# Tuning a nanobody against a bacterial kinase

The target is a serine/threonine protein kinase from the bacterial family Intrasporangiaceae, possibly just one domain of it.

Target sequence: MNRTRILTVTASAATCLGLAVAGAAPAAASSPVLTFKDSAGHVVAKAWYDDLTDNLCAVSYRDGKTITAQIGPSSGSGISRTVVHSGFGKPRSCTGNLSIPEDKSYWMYVKFASQPSKDTTFYT

Starting nanobody: QVQLQESGGGLVQAGGSLRLSCAASGSDVSGYIMGWYRQAPGKQREFVAISIGDYSLYAGSVKGRFTISRDNAKNTVYLQMNSLEPEDTAVYYCNVLEGDVNYWGQGTQVTVSA

Folding the sequences together gives this model.
């Protein structure tokens, strides 16, 4: 049986010289969500863009631990916005309807407490 | 109010390198998002690189070739551009985002000849 060759299959997409790039962005007109977890795997904060309502939102489930979410245009002109939330039983923080035109690309950056920051792009 | 001045653009052959600089004045920008955008003739301005604190993000077309950095003591952001291609030809704009407010420089021309 030739099961040991599993280790050699990793090179199937290796044209990229070992450059590990997450974010081969399919043009998904989706609502991106970035989550943060504690060491036990529980979600302790999240931020998202809701393409149905054109809202940027964030929530922290840890009192005094702040989540900050920002978006800006990746191409053309566009809207830049920031939301901040620090828990304390408050409802999630949202921008309200941003009225972003269709077919625009945006970057989204999220920072939570001392955890490594995350980013993504999305298409409206 | 923030004012931005780009420099370091020019003409370079494909495969070459340039380093762009953007000096900010009028306010300390060390706590703000800074970045680089570019606009080729007849195209919309597009994202190139963003510096947010210690985090950097890049457009896919420049990742691995371009590096954004900042010197907060000099109130300055840099773009190191390596392995330049003719498709990188554009006016490059410095950007500072203070909350929801964008500040833009006047731009610096980069021309990459084949």
């Amino acid at each position: 049986m030739n099961r040991t060759r599993i280790l050699t299959v990793t090179a199937s997409a290796a044209t990229c010289l070992g450059l590990a790039v997450a974010g081969a962005a399919p043009a998904a007109a989706s609502s991106p969500v970035l989550t943060f977890k504690d060491s036990a795997g529980h979600v302790v904060a999240k931020a998202w863009y809701d393409d149905l309502t054109d809202n940027l939102c964030a929530v922290s489930y840890r009192d005094g631990k702040t989540i900050t979410a920002q978006i800006g245009p990746s191409s053309g002109s566009g809207i830049s916005r920031t939301v901040v939330h620090s828990g304390f039983g408050k409802p999630r923080s949202c921008t309200g309807n941003l009225s972003i035109p269709e077919d625009k690309s945006y970057w989204m950056y999220v920072k939570f407490a001392s955890q490594p920051s995350k980013d993504t792009t999305f298409y409206t | 109010q923030v004012q931005l001045q780009e420099s370091g653009g020019g003409l370079v052959q494909a495969g070459g390198s340039l380093r762009l600089s953007c000096a900010a004045s009028g306010s300390d920008v060390s706590g703000y998002i800074m970045g680089w955008y570019r606009q080729a003739p007849g195209k919309q301005r597009e994202f190139v690189a963003i510096s947010i604190g210690d985090y950097s993000l890049y457009a896919g077309s420049v990742k691995g070739r371009f590096t954004i950095s900042r010197d907060n003591a000099k109130n300055t952001v840099y773009l190191q551009m390596n392995s330049l291609e003719p498709e990188d030809t554009a006016v490059y704009y410095c950007n500072v985002l203070e909350g929801d407010v964008n500040y833009w420089g006047q731009g610096t021309q980069v021309t990459v000849s084949a």

Numbering runs sequentially along each chain. The target site spans strand residues, including Q70, R81, T82, W107, Y109, K111 and D119, and loop residues S74 to G76, S80 and S117. The nanobody starts out touching it with its CDR2 and CDR3 loops and its framework.

All structures and binding outcomes here are computed predictions, not measurements. Each round mutates the best nanobody so far, called the reference.

## Round 1: L57F+L97V+D100N

Binder L57 rests against target W107 and D119, binder L97 touches target S80, and binder D100 forms a salt bridge with target R81. How does affinity compare after L57F+L97V+D100N?

Result: Predicted affinity is lower, so the reference stays. No reliable pose emerges. Losing the charge pair may contribute, but the mutations cannot be separated.

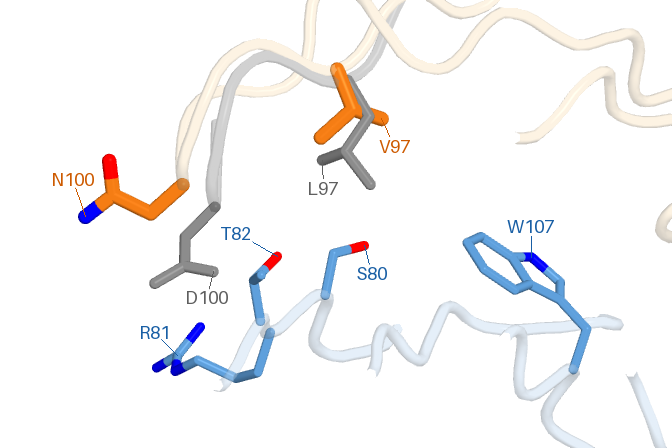
D100N and L97V overlaid on the reference pose near target S80 and R81, with old side chains gray, new ones orange and target residues blue. Dashes in these pictures mark polar contacts in a single prediction; the description keeps to bonds found in a majority of the models.

## Round 2: I52P+Y55W+L57I

In CDR2, I52 and Y55 lie against target Y109, while L57 meets target W107. Does binding rise after I52P+Y55W+L57I?

Result: No, predicted binding falls, and the reference stands. The pose is uncertain; proline may distort the loop, though any of the three could be responsible.

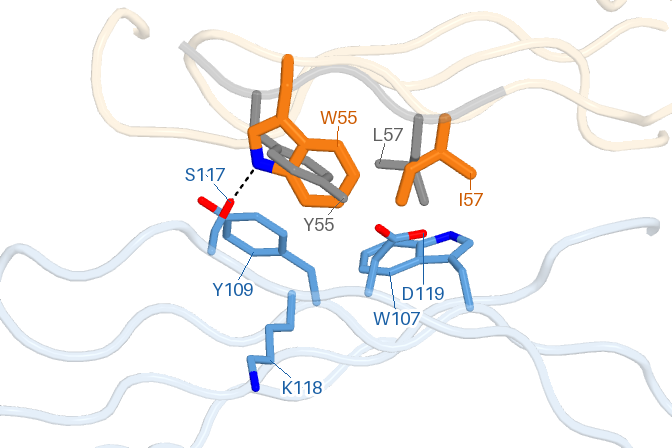
Y55W and L57I beside target W107, Y109 and D119.

## Round 3: G53E

G53, also in CDR2, makes no consistent contact with the target. How does G53E change binding?

Result: It boosts predicted binding and becomes the reference. The glutamate forms a salt bridge with target K111, which probably explains the gain, since glycine has no side chain to offer that lysine.

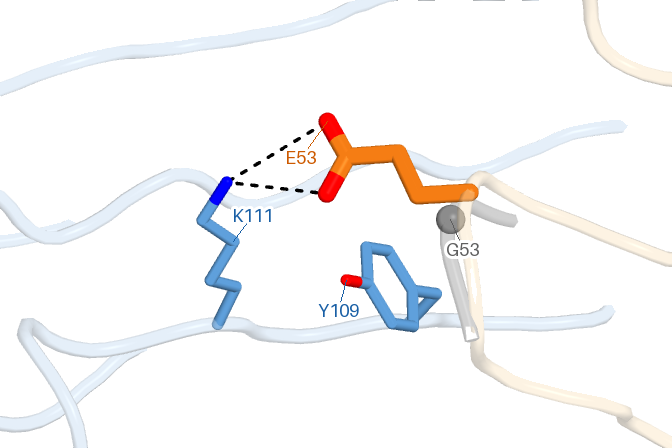
G53E beside target Y109 and K111.

## Round 4: I33L+L57M+L97F

I33 in CDR1 only grazes target Q70, and binder L57 contacts target W107 and D119. In this reference, CDR3's L97 has no lasting contact. Would I33L+L57M+L97F make binding worse or better?

Result: Far better in the prediction, and all three carry forward. Binder L33 nestles against target Q70, W107 and Y109, M57 adds target Y109 to that position's contacts, and F97 meets target S80 and W107.

The framework adjusts too: Y37 gains hydrogen bonds to target W107 and the P73 backbone, and R45 trades its bond to target S75 for one to G76. Binder F47 and I52 lose contact with target T121 and W107, respectively. Fuller hydrophobic packing around the target's aromatic rings plausibly drives the gain, but no single mutation can claim it.

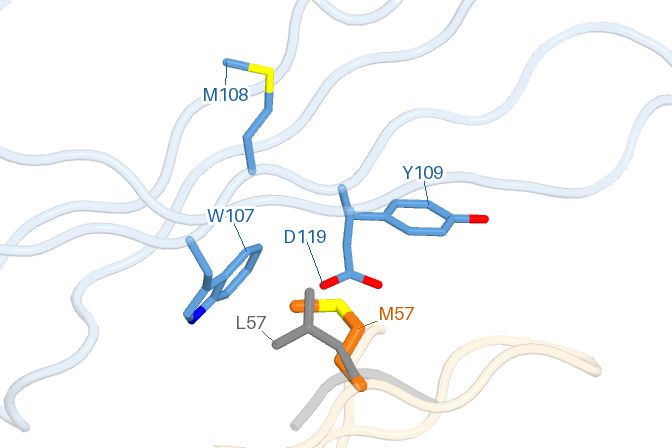
L57M beside target W107, Y109 and D119.

## Round 5: E53L+F97L+G99S

Binder E53 pairs with target K111, F97 covers target S80 and W107, and CDR3's G99 brushes target Q70 and S80. Imagine applying E53L+F97L+G99S: how would affinity compare?

Result: Modelled affinity is far lower, and the mutations are dropped. With no dependable pose, losing both a salt bridge and an aromatic ring is only a likely explanation.

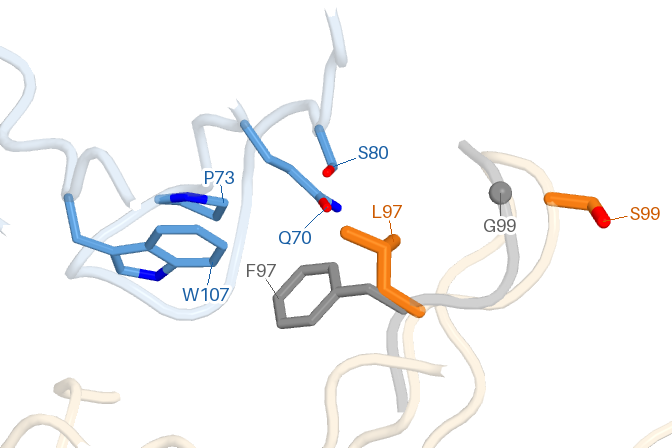
F97L and G99S overlaid on the reference pose near target Q70, S80 and W107.

## Round 6: L33D+I52L+Y55E

Binder L33, I52 and Y55 all touch target Y109, and Y55 hydrogen-bonds to target D119. Does L33D+I52L+Y55E raise binding?

Result: No, predicted binding falls sharply, and the reference holds. The variant's placement is unclear. Burying acids against aromatic rings is probably costly, and E55 may repel target D119.

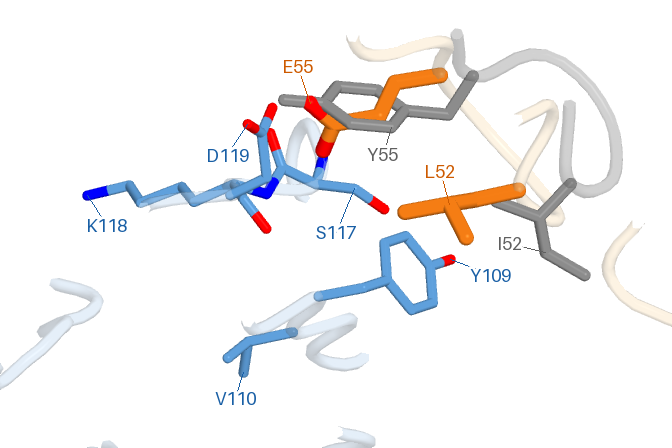
Y55E and I52L overlaid on the reference pose near target Y109 and D119.

## Round 7: Y55G

Binder Y55 lies against target Y109, S117, K118 and D119, hydrogen-bonding to both the side chain and backbone of D119. What does Y55G do to binding?

Result: It severely erodes predicted binding and is discarded. No convincing pose remains, presumably because glycine replaces neither the ring's packing nor the hydroxyl's bonding.

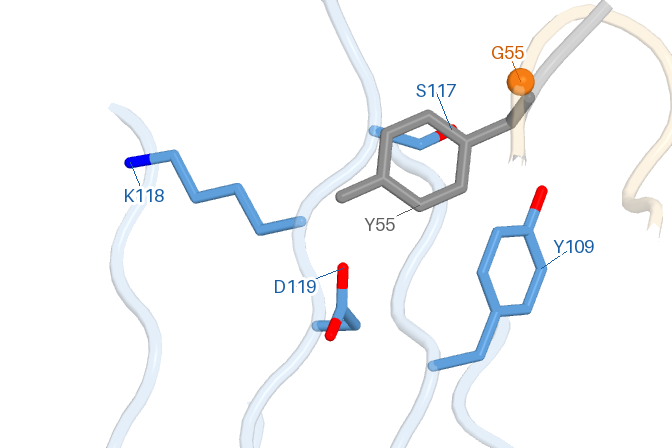
Y55G overlaid on the reference pose near target Y109, S117, K118 and D119.

## Round 8: Y55L

The same tyrosine, seated against target Y109 and D119, now becomes leucine, which keeps some hydrophobic bulk. Would Y55L bind worse or better?

Result: Far worse, by prediction, so tyrosine stays. The pose is again unresolved, suggesting that a greasy side chain alone cannot serve this partly polar patch.

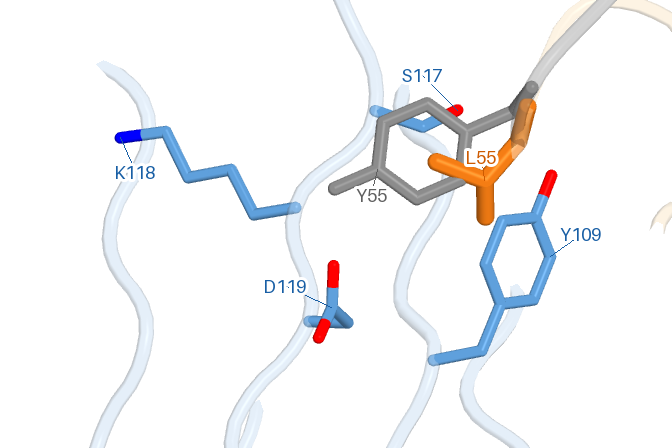
Y55L overlaid on the reference pose near target Y109 and D119.

## Round 9: I50L+Y55T+G99W

CDR2's I50 touches target W107, Y55 bonds to target D119, and G99 skims target Q70 and S80. Where does I50L+Y55T+G99W leave affinity?

Result: Computed affinity is far below the reference, which remains. There is no trustworthy pose. Losing Y55 could suffice, judging by rounds 7 and 8, so this says little about the other mutations.

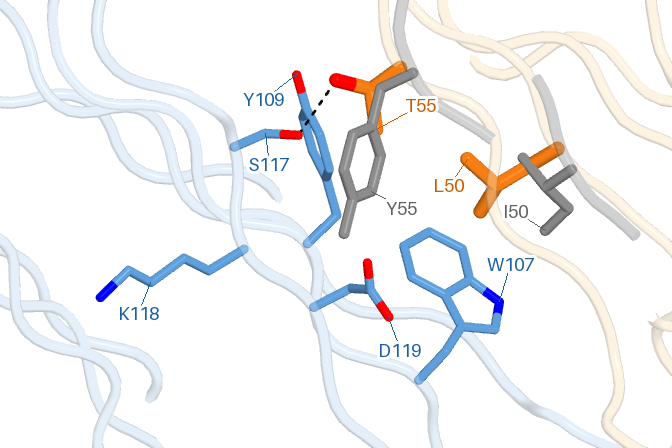
Y55T and I50L beside target W107, Y109 and D119.

## Round 10: I50Y

Binder I50 presents a branched aliphatic side chain to target W107. Does binding rise with I50Y?

Result: Yes, predicted binding rises, giving a new reference. Y50 still contacts target W107. Elsewhere, binder E53 now packs against target K111, and F97 extends to target Q70 and R81. The broader ring may fit the tryptophan better and help the surrounding interface settle.

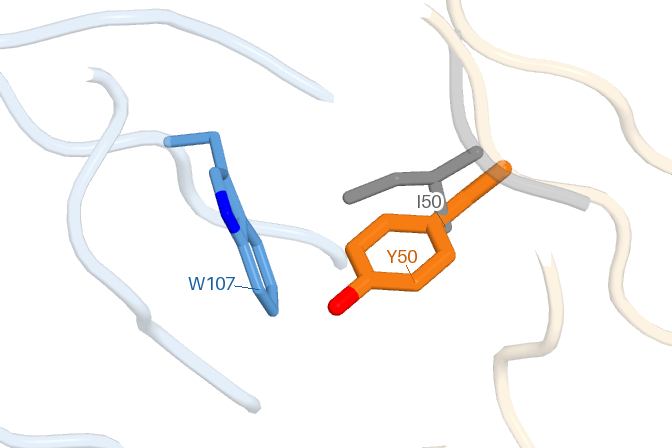
I50Y beside target W107.

## Round 11: L33Y+E53I+F97Y

Binder L33 and F97 both meet target Q70 and W107, while E53 pairs with target K111. How does L33Y+E53I+F97Y affect binding?

Result: It greatly weakens predicted binding, and the reference is kept. The pose is unreliable. The tyrosines may crowd the interface, and isoleucine cannot form a salt bridge.

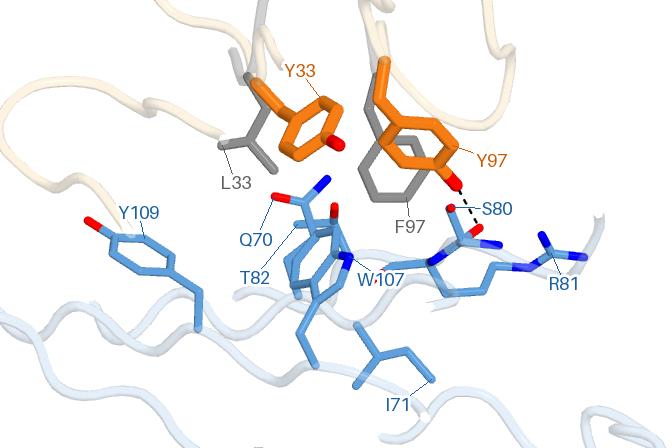
F97Y and L33Y beside target Q70, S80, W107 and Y109.

## Round 12: L33F+Y55L+F97L

Binder L33 and F97 flank target W107, and Y55 holds target D119. Would L33F+Y55L+F97L hurt or help?

Result: Predicted binding is far worse, with no clear pose, and nothing carries forward. Y55L is already damaging alone, and a new ring at position 33 apparently cannot offset the losses.

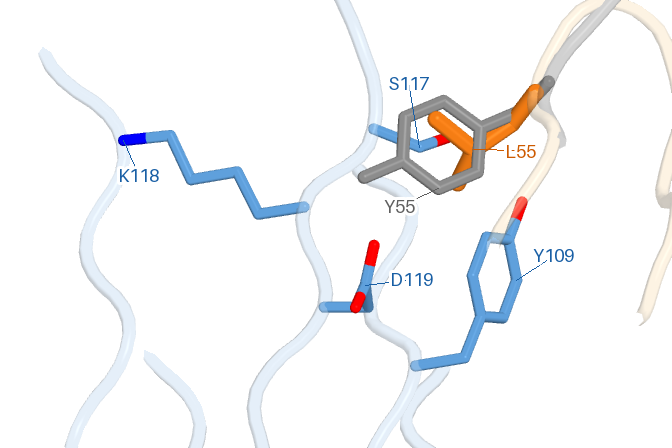
Y55L overlaid on the reference pose near target Y109, S117 and D119.

## Round 13: F97N

Binder F97 sits among target Q70, S80, R81 and W107. If only F97N is introduced, how does affinity compare?

Result: Expected affinity is much lower, so phenylalanine stays. No firm pose emerges; small, polar asparagine probably leaves the ring's space poorly filled.

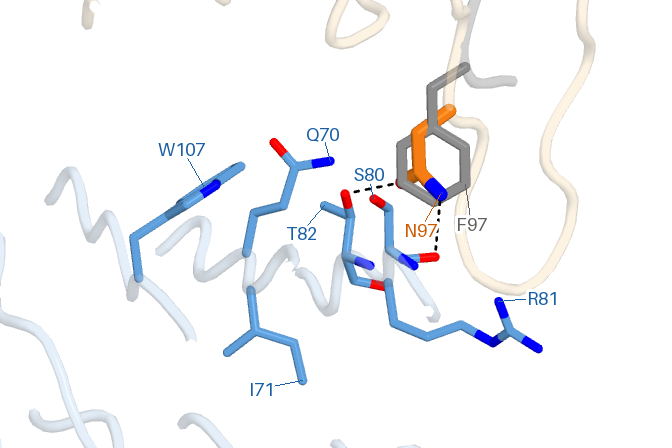
F97N beside target Q70, S80, R81 and W107.

## Round 14: D100N

In this reference, binder D100 leans on target R81 and hydrogen-bonds to the side chain and backbone of target T82. Does D100N increase binding?

Result: No, predicted binding drops steeply, and aspartate stays. Asparagine keeps the same contacts, so they do not explain the loss. Weaker electrostatic attraction to target R81 is one possibility.

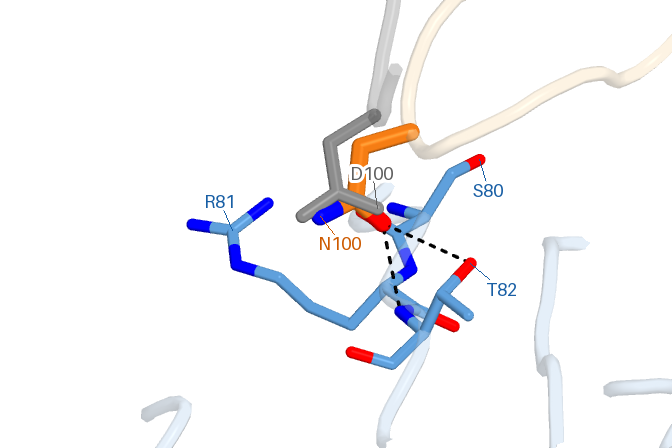
D100N beside target S80, R81 and T82.

## Round 15: F97R

The ring of binder F97 touches both R81 and W107 on the target. What does F97R do to binding?

Result: It badly erodes modelled binding and is set aside. The pose is uncertain, but arginine may repel target R81 and, like asparagine, is a poor substitute for a nonpolar ring.

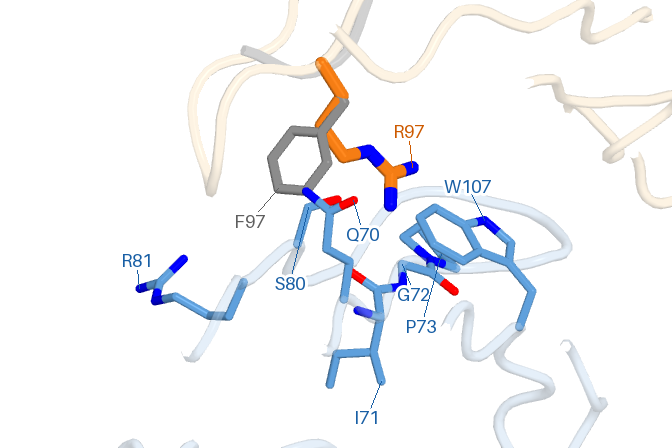
F97R overlaid on the reference pose near target Q70, R81 and W107.

## Round 16: L33Y

Binder L33 tucks against target Q70, W107 and Y109. Would L33Y alone make binding worse or better?

Result: Far worse in the prediction, so leucine stays. No credible pose results. Tyrosine may be too large here, which could also account for round 11.

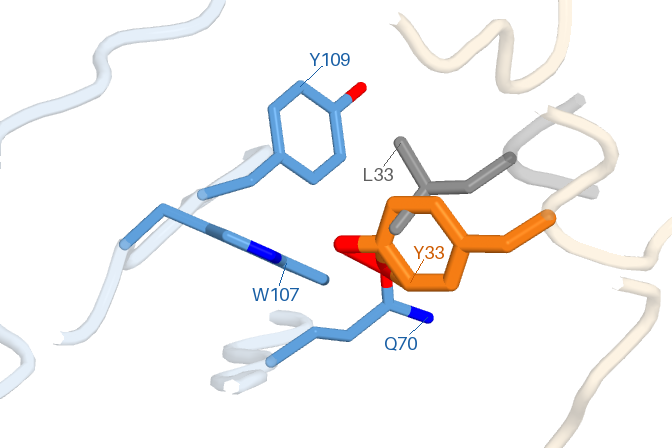
L33Y beside target Q70, W107 and Y109.

## Round 17: N102D

N102 in CDR3 hydrogen-bonds to target S80. Imagine changing only N102D: how would affinity compare?

Result: Predicted affinity is far lower, and the reference stands. The pose cannot be trusted. Aspartate lacks asparagine's hydrogen-bond donor and adds another negative charge near binder D100; either might matter.

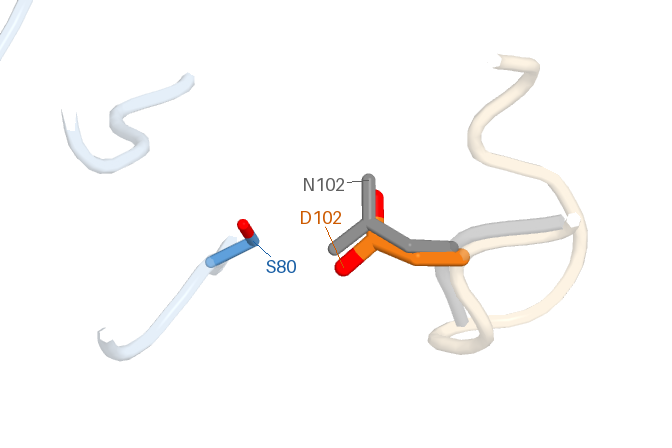
N102D overlaid on the reference pose near target S80.

## What this target wants

The best design comes from round 10. It carries I33L+I50Y+G53E+L57M+L97F and is predicted to bind far better than the start, with a confidently modelled interface.

Final sequence: QVQLQESGGGLVQAGGSLRLSCAASGSDVSGYLMGWYRQAPGKQREFVAYSIEDYSMYAGSVKGRFTISRDNAKNTVYLQMNSLEPEDTAVYYCNVFEGDVNYWGQGTQVTVSA

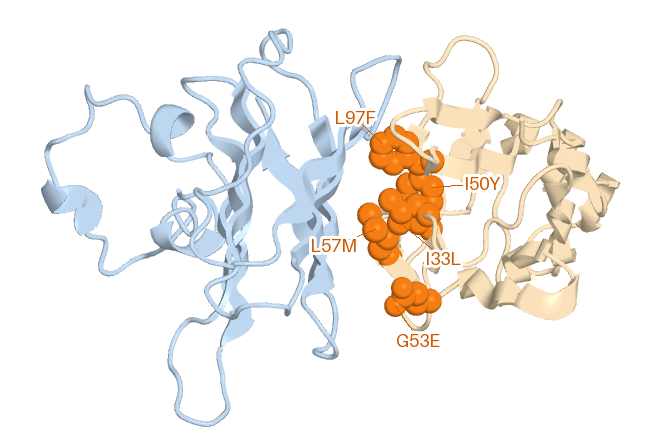
The final complex, with the target pale blue, the binder pale orange and side chains that differ from the start as orange spheres.

The predictions favor hydrophobic cover over target W107 and Y109, supplied by binder L33, Y50, I52, M57 and F97, although M57 is never tested alone. Framework Y37, R45 and F47 add hydrogen bonds to the target backbone between P73 and G76.

Around that core, they favor specific polar partners: tyrosine at 55 for target D119, glutamate at 53 for target K111, aspartate at 100 beside target R81 and T82, and asparagine at 102 for target S80.

They argue against removing the tyrosine at 55, enlarging 33 to tyrosine, or putting asparagine or arginine at 97. Even swaps between acid and amide at 100 and 102, which barely change shape, are predicted to be costly.